# Side-chain variants of a minibinder against GspF

The binder covered a strip of general secretion pathway protein GspF, from Gammaproteobacteria, that ran from the target's N-terminal loop across two helical regions. Aromatic and aliphatic side chains lined this surface, with charged residues scattered among them.

Target sequence: MIKRPKTAEAYVSLVDQAIDEVEELRFACEYDGESMGTMPFLEPLEQMVKELRQSMADGSYQFENEDLNFIAVVDAAPDRQLPFKFLFRMINETHRKGLGVEEEEE

Starting binder, 91 residues: NYLDKAEEILQDTLDKIDNVETDLSDFVRNVVKGMVIRHAEFFVGQIKEMLEEESDPEERQEEIEEFYEDLAKNLENYHDFYLFLKEQKNQ

Folding the sequences together gives this model.
Amino acid sequence: MIKRPKTAEAYVSLVDQAIDEVEELRFACEYDGESMGTMPFLEPLEQMVKELRQSMADGSYQFENEDLNFIAVVDAAPDRQLPFKFLFRMINETHRKGLGVEEEEE
Amino acid sequence: NYLDKAEEILQDTLDKIDNVETDLSDFVRNVVKGMVIRHAEFFVGQIKEMLEEESDPEERQEEIEEFYEDLAKNLENYHDFYLFLKEQKNQ
């Protein structure tokens, strides 16, 4: 369904979108004050995704056929509390398999 | 057209969030609705890219039907999240 990004720029944009979603989720939880205590995964998740983004920005990032460190956190989080898990899974798929390829035109 | 149905799916989710009786603030509701809209825009961008590369009418239609199902399922996750926030506030 969702394709792996085909360019480095699209891949970075996918990571930027994941960061935006985590920040919005945190804002919604913090506004009420009580929900943050039930979602301890949020701060570590945000930090790990931002570290990934920083590694892309400074050129140290490399694709590897191993899961990114935040995937265990994503998998452990309750589905109701993290409604955009697919973003992280697609980032991880790209990390493991590389950028998407163009399909044959024929 | 598939964009019209995508808009219906989006509007259905936004309406469900608006219809939840809750003491959650307008700010929280608007943040969650904004996330729904951004998520839908992302999915629309993805299906547009897929369809630019697929010329077989049957494969295009299969991608479109899968897109409707995935969009609806993923947007419903935000409604579930909003209900979770409501439950926490009622605690």

The binder met the target mainly through its second and third helices. Each step placed one mutation in the current lead, meaning the best design up to that point, and compared the two. All structures and binding outcomes described here were computed, and none was measured experimentally.

## Binder helix 3 and the target helix bearing Leu25

Step 1 introduced Phe81Arg in helix 3, where the phenylalanine had rested against target Leu25, Ala28, Cys29, Gln81 and Pro83. Predicted binding was much weaker, and the starting design was retained. The arginine kept target Leu25 but otherwise lay against Met39 and Arg80. A flexible, charged side chain was probably a poor substitute for a ring in this largely nonpolar site.

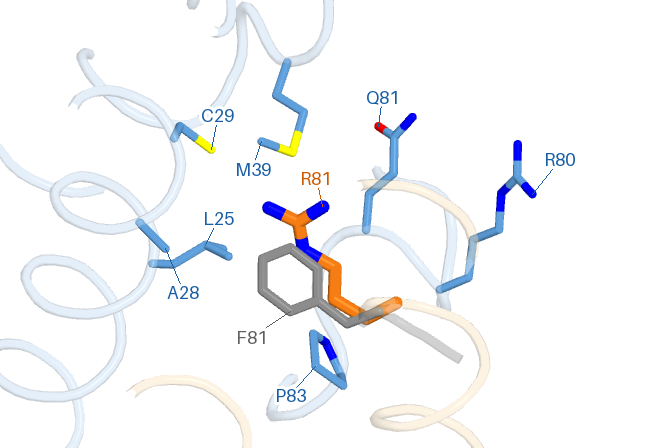
Phe81Arg is shown with the old side chain in gray, the new one in orange, and target residues including Leu25, Met39 and Arg80 in blue. Here and below, any dashes link polar atoms that lie close in one sampled model; the text goes by what most predictions agree on, which may be fewer bonds.

In step 2, Leu85Ser replaced a helix 3 leucine that had only grazed target Ala28, Cys29 and Ser35. The mutation was predicted to diminish binding and was set aside. Serine brushed target Ser35, Met36 and Met39, and binder Arg38 lost its salt bridge to target Glu24. Despite its light contacts, the leucine may have supplied useful nonpolar cover or helix stability.

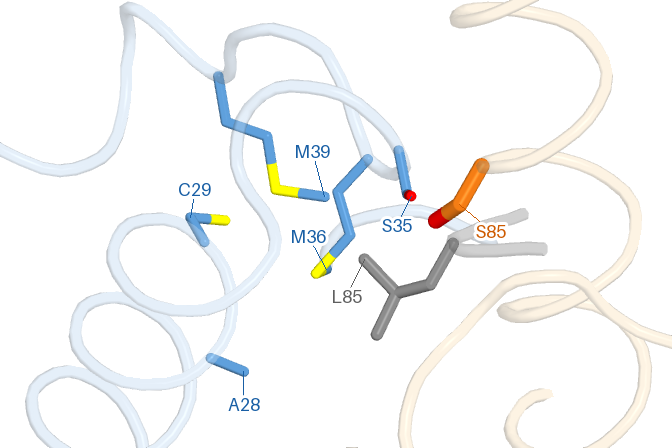
Leu85Ser is shown with target Ala28, Cys29, Ser35, Met36 and Met39.

Step 3 tested Leu85Trp, changing the same leucine beside target Ala28, Cys29 and Ser35. Predicted binding was about the same, so leucine stayed. Tryptophan packed against target Leu25, Ala28 and Cys29, while helix 2 gained some contacts and lost others. The position appeared to accommodate more nonpolar bulk without profiting from it.

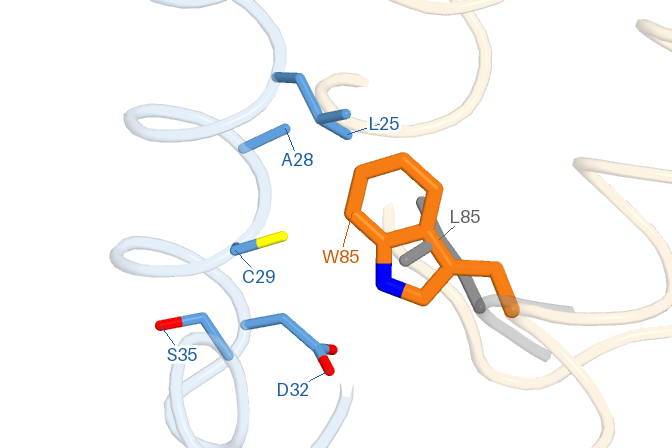
Leu85Trp is shown with target Leu25, Ala28, Cys29, Asp32 and Ser35.

Step 4, Phe81Lys, returned to the ring seated among target Leu25, Ala28, Cys29, Gln81 and Pro83. It was predicted to diminish binding sharply and was not kept. Lysine reached several target residues and hydrogen-bonded to the backbone of Gln81 but, like arginine, gave up Ala28 and Cys29. The polar bond apparently could not make up for the lost aromatic packing.

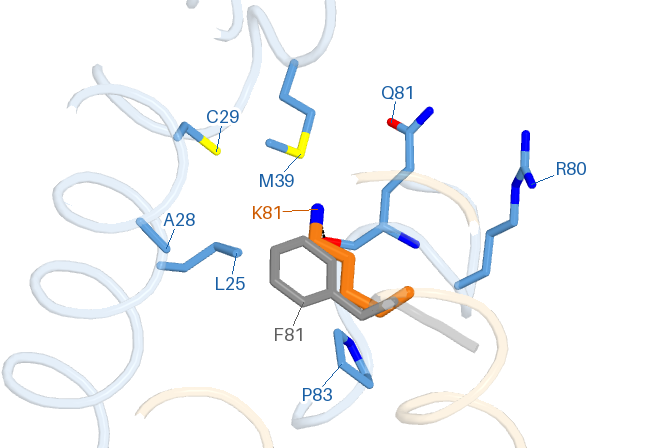
Phe81Lys is shown among target residues including Leu25, Ala28, Cys29 and Gln81.

## The N-terminal half of binder helix 3

Asp70Val, in step 5, altered a residue that had lain against target Met1. Predicted binding was essentially unchanged, and aspartate was retained. Valine found no consistent partner on the target, while the backbone of binder Ser25 gained a hydrogen bond to target Asp32. The aspartate's contact was probably minor or easily offset.

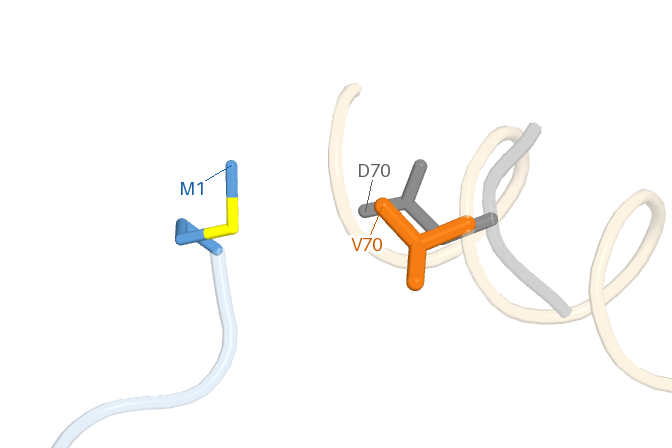
Asp70Val is shown with target Met1.

Step 6 made Asn74Phe, at an asparagine in marginal contact with target Pro83 and Phe86. The variant roughly matched the current lead in predicted binding and was not adopted. The new ring met target Phe86, but the salt bridge from binder Arg38 to target Glu24 disappeared, so gains and losses may have cancelled.

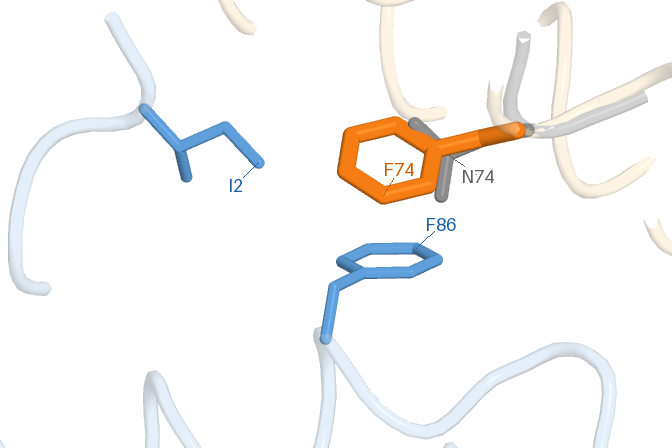
Asn74Phe is shown with target Ile2 and Phe86.

In step 7, Glu63Leu replaced a glutamate that had no persistent contact with the target. Predicted binding was stronger, and this variant became the current lead. Leucine did not engage the target either, and binder Phe43 lost contact with target Met1, so the contacts did not explain the gain. An effect on the binder's own helical stability or charge was possible.

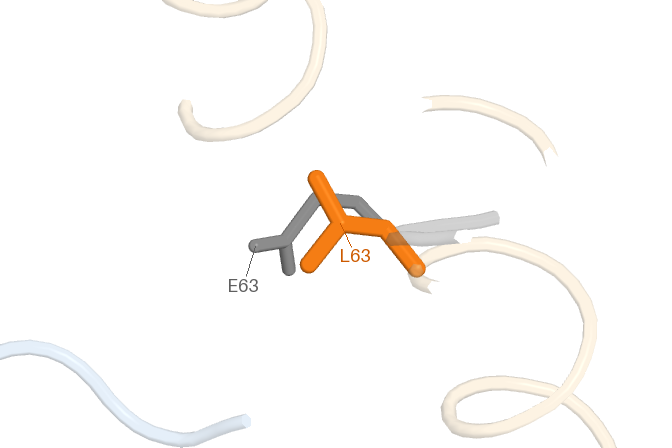
Glu63Leu is shown with no target residue near enough to be drawn.

## The surface around target Tyr31, Thr38 and Arg80

Step 8 applied Leu85Val to the new lead, in which the leucine packed against target Cys29. There was little change in predicted binding, and leucine remained. Valine only skimmed target Ala28 and Cys29. Taken with the serine and tryptophan variants, this suggested that nonpolar character mattered more than size at binder position 85.

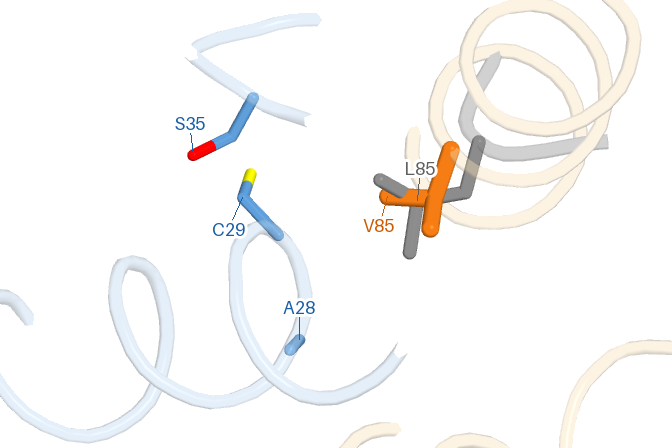
Leu85Val is shown with target Ala28, Cys29 and Ser35.

Step 9 moved to helix 2 with Phe27Val, where the binder's ring had leaned on target Phe27 and Tyr31. The mutation was predicted to boost binding and was carried forward with Glu63Leu. Valine kept both aromatic partners, and binder Val31 now reached target Phe27 too. A compact nonpolar side chain may have let the helix fit more closely against the target's rings.

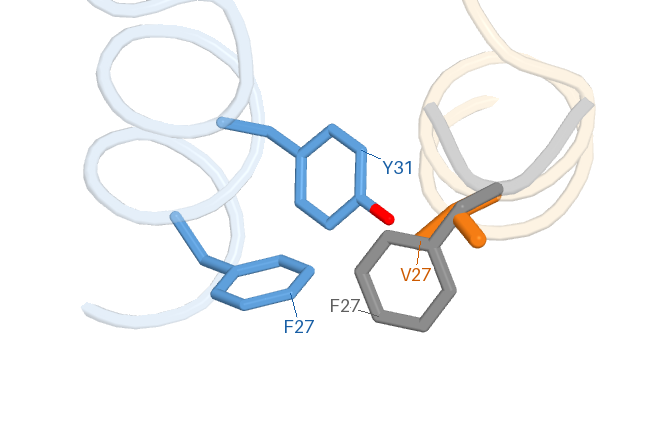
Binder mutation Phe27Val is shown with the target's Phe27 and Tyr31.

Gln88Phe, in step 10, changed a glutamine near the end of helix 3 that had touched target Thr38. Predicted binding stayed level, and the mutation was dropped. Phenylalanine contacted target Ser35 as well as Thr38, but these small polar residues probably offered little to an aromatic ring.

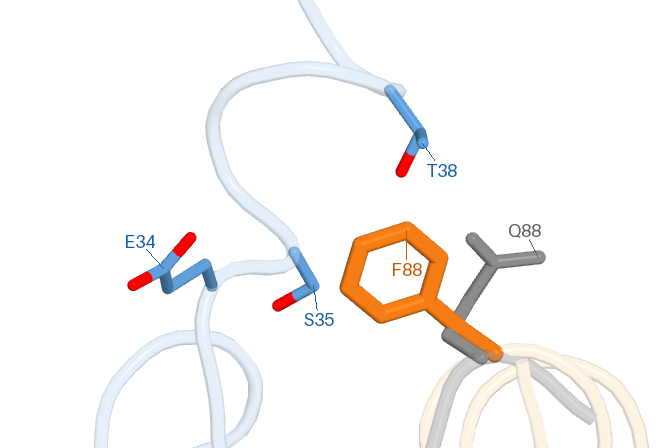
Gln88Phe is shown with target Glu34, Ser35 and Thr38.

Step 11 introduced Asn77His at a helix 3 residue lying against target Pro83. It made no appreciable difference to predicted binding and was not retained. Histidine preserved that contact and added target Asp79, though without a hydrogen bond or salt bridge. Either polar side chain seemed adequate beside the proline.

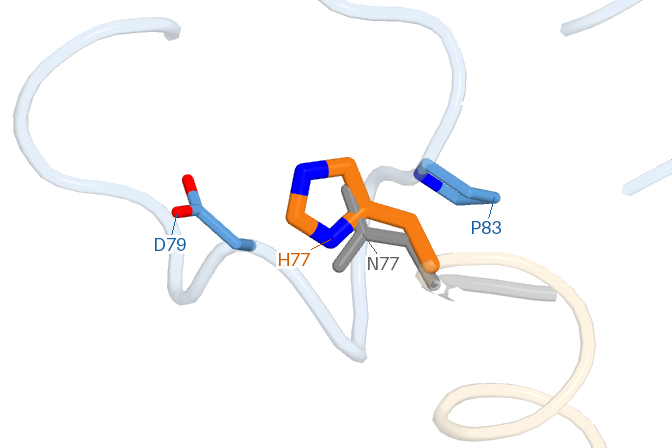
Asn77His is shown with target Asp79 and Pro83.

In step 12, Phe84His replaced a helix 3 ring that had covered target Met39, Arg80 and Gln81. Predicted binding was comparable, and phenylalanine stayed. Histidine lost target Met39, held Arg80 and Gln81, and formed a hydrogen bond to Gln81. At this partly polar site, the bond may have compensated for reduced nonpolar contact.

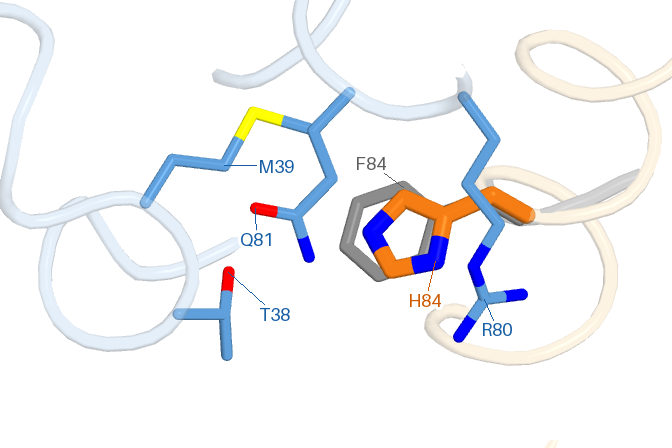
Binder mutation Phe84His is shown with target Thr38, Met39, Arg80 and Gln81.

Step 13 tested Phe81Trp, with the phenylalanine now contacting target Leu25, Ala28, Cys29, Arg80 and Gln81. Predicted binding was weaker, and the current lead stood. Tryptophan kept all of these except Arg80, added target Met39 and Pro83, and hydrogen-bonded to the Gln81 backbone. These contacts did not account for the loss, although the larger ring may have shifted the helix, since binder Asp80 also parted from target Arg80.

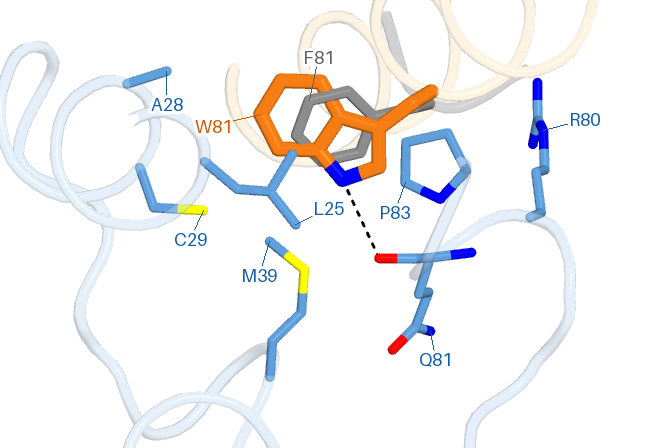
Phe81Trp is shown among target residues including Leu25, Cys29, Met39, Gln81 and Pro83.

## The middle of the interface and its flanks

Glu66Tyr, in step 14, altered a helix 3 glutamate that had rested on target Met1. Predicted binding hardly moved, and glutamate was kept. Tyrosine made no sustained contact with the target. As with Asp70Val, an individual contact to the target's first residue appeared dispensable.

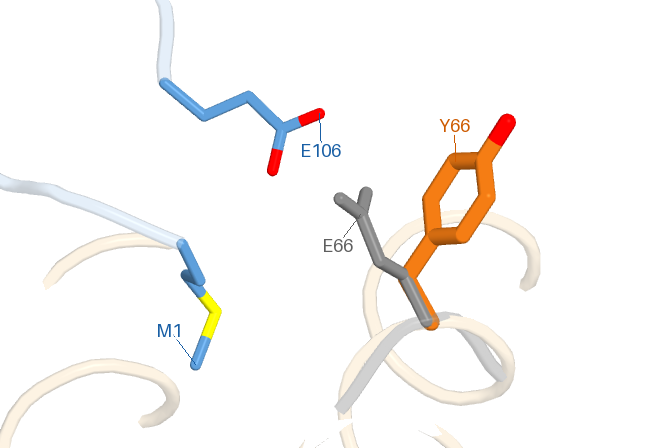
Glu66Tyr is shown with target Met1 and Glu106.

Step 15 made His39Ala in helix 2, where the histidine had packed against target Phe86. Predicted binding was stronger, and the mutation joined Glu63Leu and Phe27Val in the current lead. Alanine still touched target Phe86. Binder Gln46 gained a hydrogen bond to the backbone of target Lys3 and binder Met50 reached target Ile2, although binder Phe42 left target Leu14. A small, helix-favoring residue probably suited this nonpolar spot better than a bulkier polar ring.

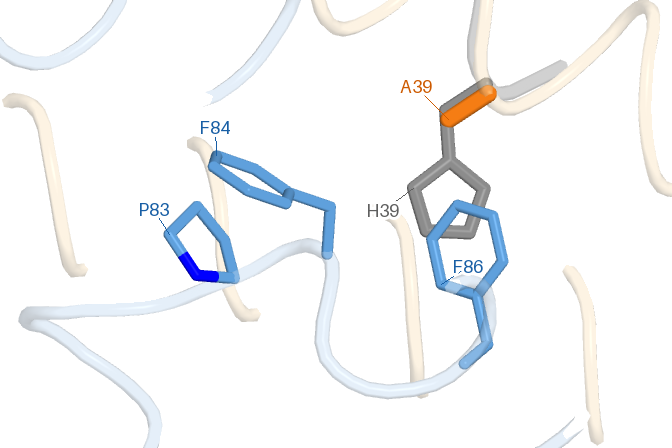
His39Ala is shown with target Pro83, Phe84 and Phe86.

In step 16, Glu49Gln neutralized a helix 2 residue in glancing contact with target Lys3. Predicted binding was much as before, so the mutation was left out. Glutamine packed against that lysine. The glutamate had formed no salt bridge there, which may explain why its charge mattered little.

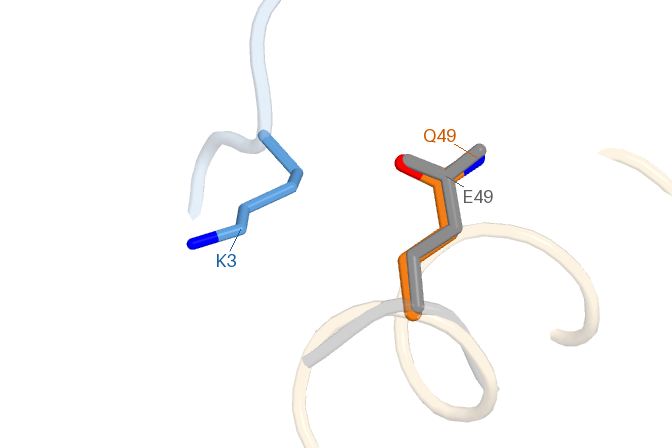
Glu49Gln is shown with target Lys3.

Step 17 introduced Met35Leu, at a helix 2 methionine that had reached target Leu25 and Phe84. The mutation was predicted to diminish binding and was discarded. Leucine lay instead against target Glu21 and Glu24, exchanging nonpolar partners for acidic ones. Methionine's longer, unbranched chain was probably better able to reach the hydrophobic patch.

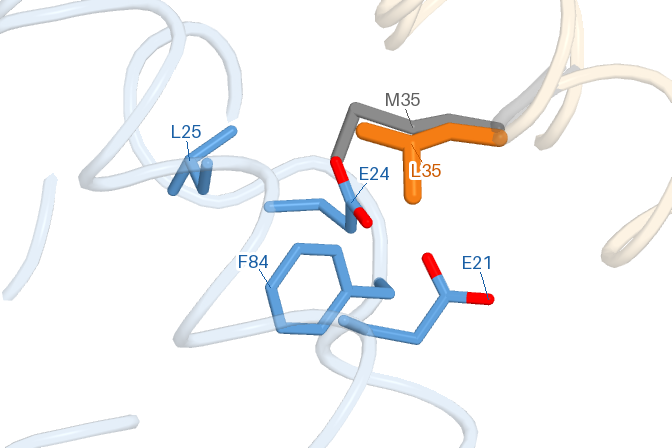
Met35Leu is shown with target Glu21, Glu24, Leu25 and Phe84.

Step 18, Gln88His, changed the helix 3 glutamine that by then only brushed target Thr38. Predicted binding was similar, and glutamine remained. Histidine made faint contact with target Glu34 and Thr38. Together with Gln88Phe, this pointed to a tolerant position at the rim.

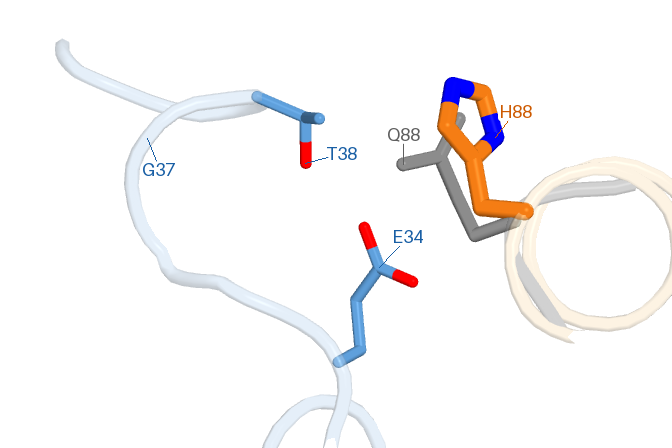
Gln88His is shown with target Glu34, Gly37 and Thr38.

## The interface as a whole

The best design carried Phe27Val, His39Ala and Glu63Leu. Its predicted binding was much stronger than that of the starting binder, and its interface was modelled with confidence.

Final binder sequence: NYLDKAEEILQDTLDKIDNVETDLSDVVRNVVKGMVIRAAEFFVGQIKEMLEEESDPEERQELIEEFYEDLAKNLENYHDFYLFLKEQKNQ

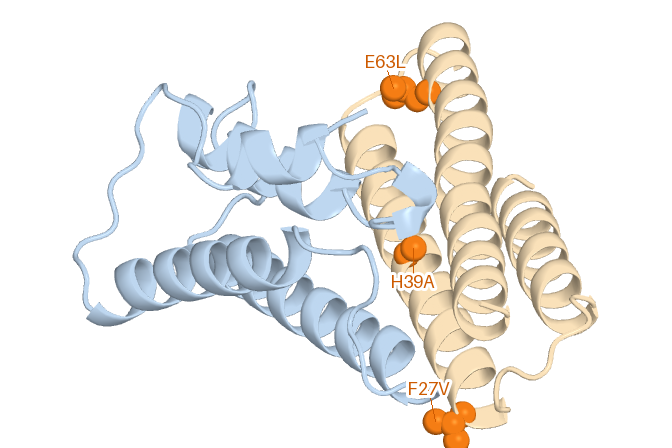
The final complex is shown with the target in pale blue, the binder in pale orange, and the side chains changed by Phe27Val, His39Ala and Glu63Leu as orange spheres.

The predictions favored a closely fitted nonpolar core. Binder position 81, against target Leu25, Ala28 and Cys29, did best with phenylalanine, and position 35 with a methionine reaching target Leu25 and Phe84. Opposite other target rings, smaller side chains were preferred: valine at binder position 27, facing target Phe27 and Tyr31, and alanine at position 39, facing target Phe86. Binder position 85 accepted nonpolar residues of varied size, and position 63, away from the target, favored leucine over glutamate.

Around this core, binder Phe42, Phe43 and Tyr78 packed against target Phe86. Salt bridges joined binder Arg38 to target Glu21, binder Glu53 to target Lys3 and Lys6, and binder Glu87 to target Arg80. None of these binder residues was mutated, so their contributions remained untested.

The predictions argued most strongly against a positive charge at binder position 81, and also against tryptophan there, leucine at 35 and serine at 85. New aromatic rings at binder positions 66, 74 and 88 brought no predicted benefit. Overall, they favored side chains matched in shape and polarity to the target's nonpolar patches over those that simply added bulk or contacts.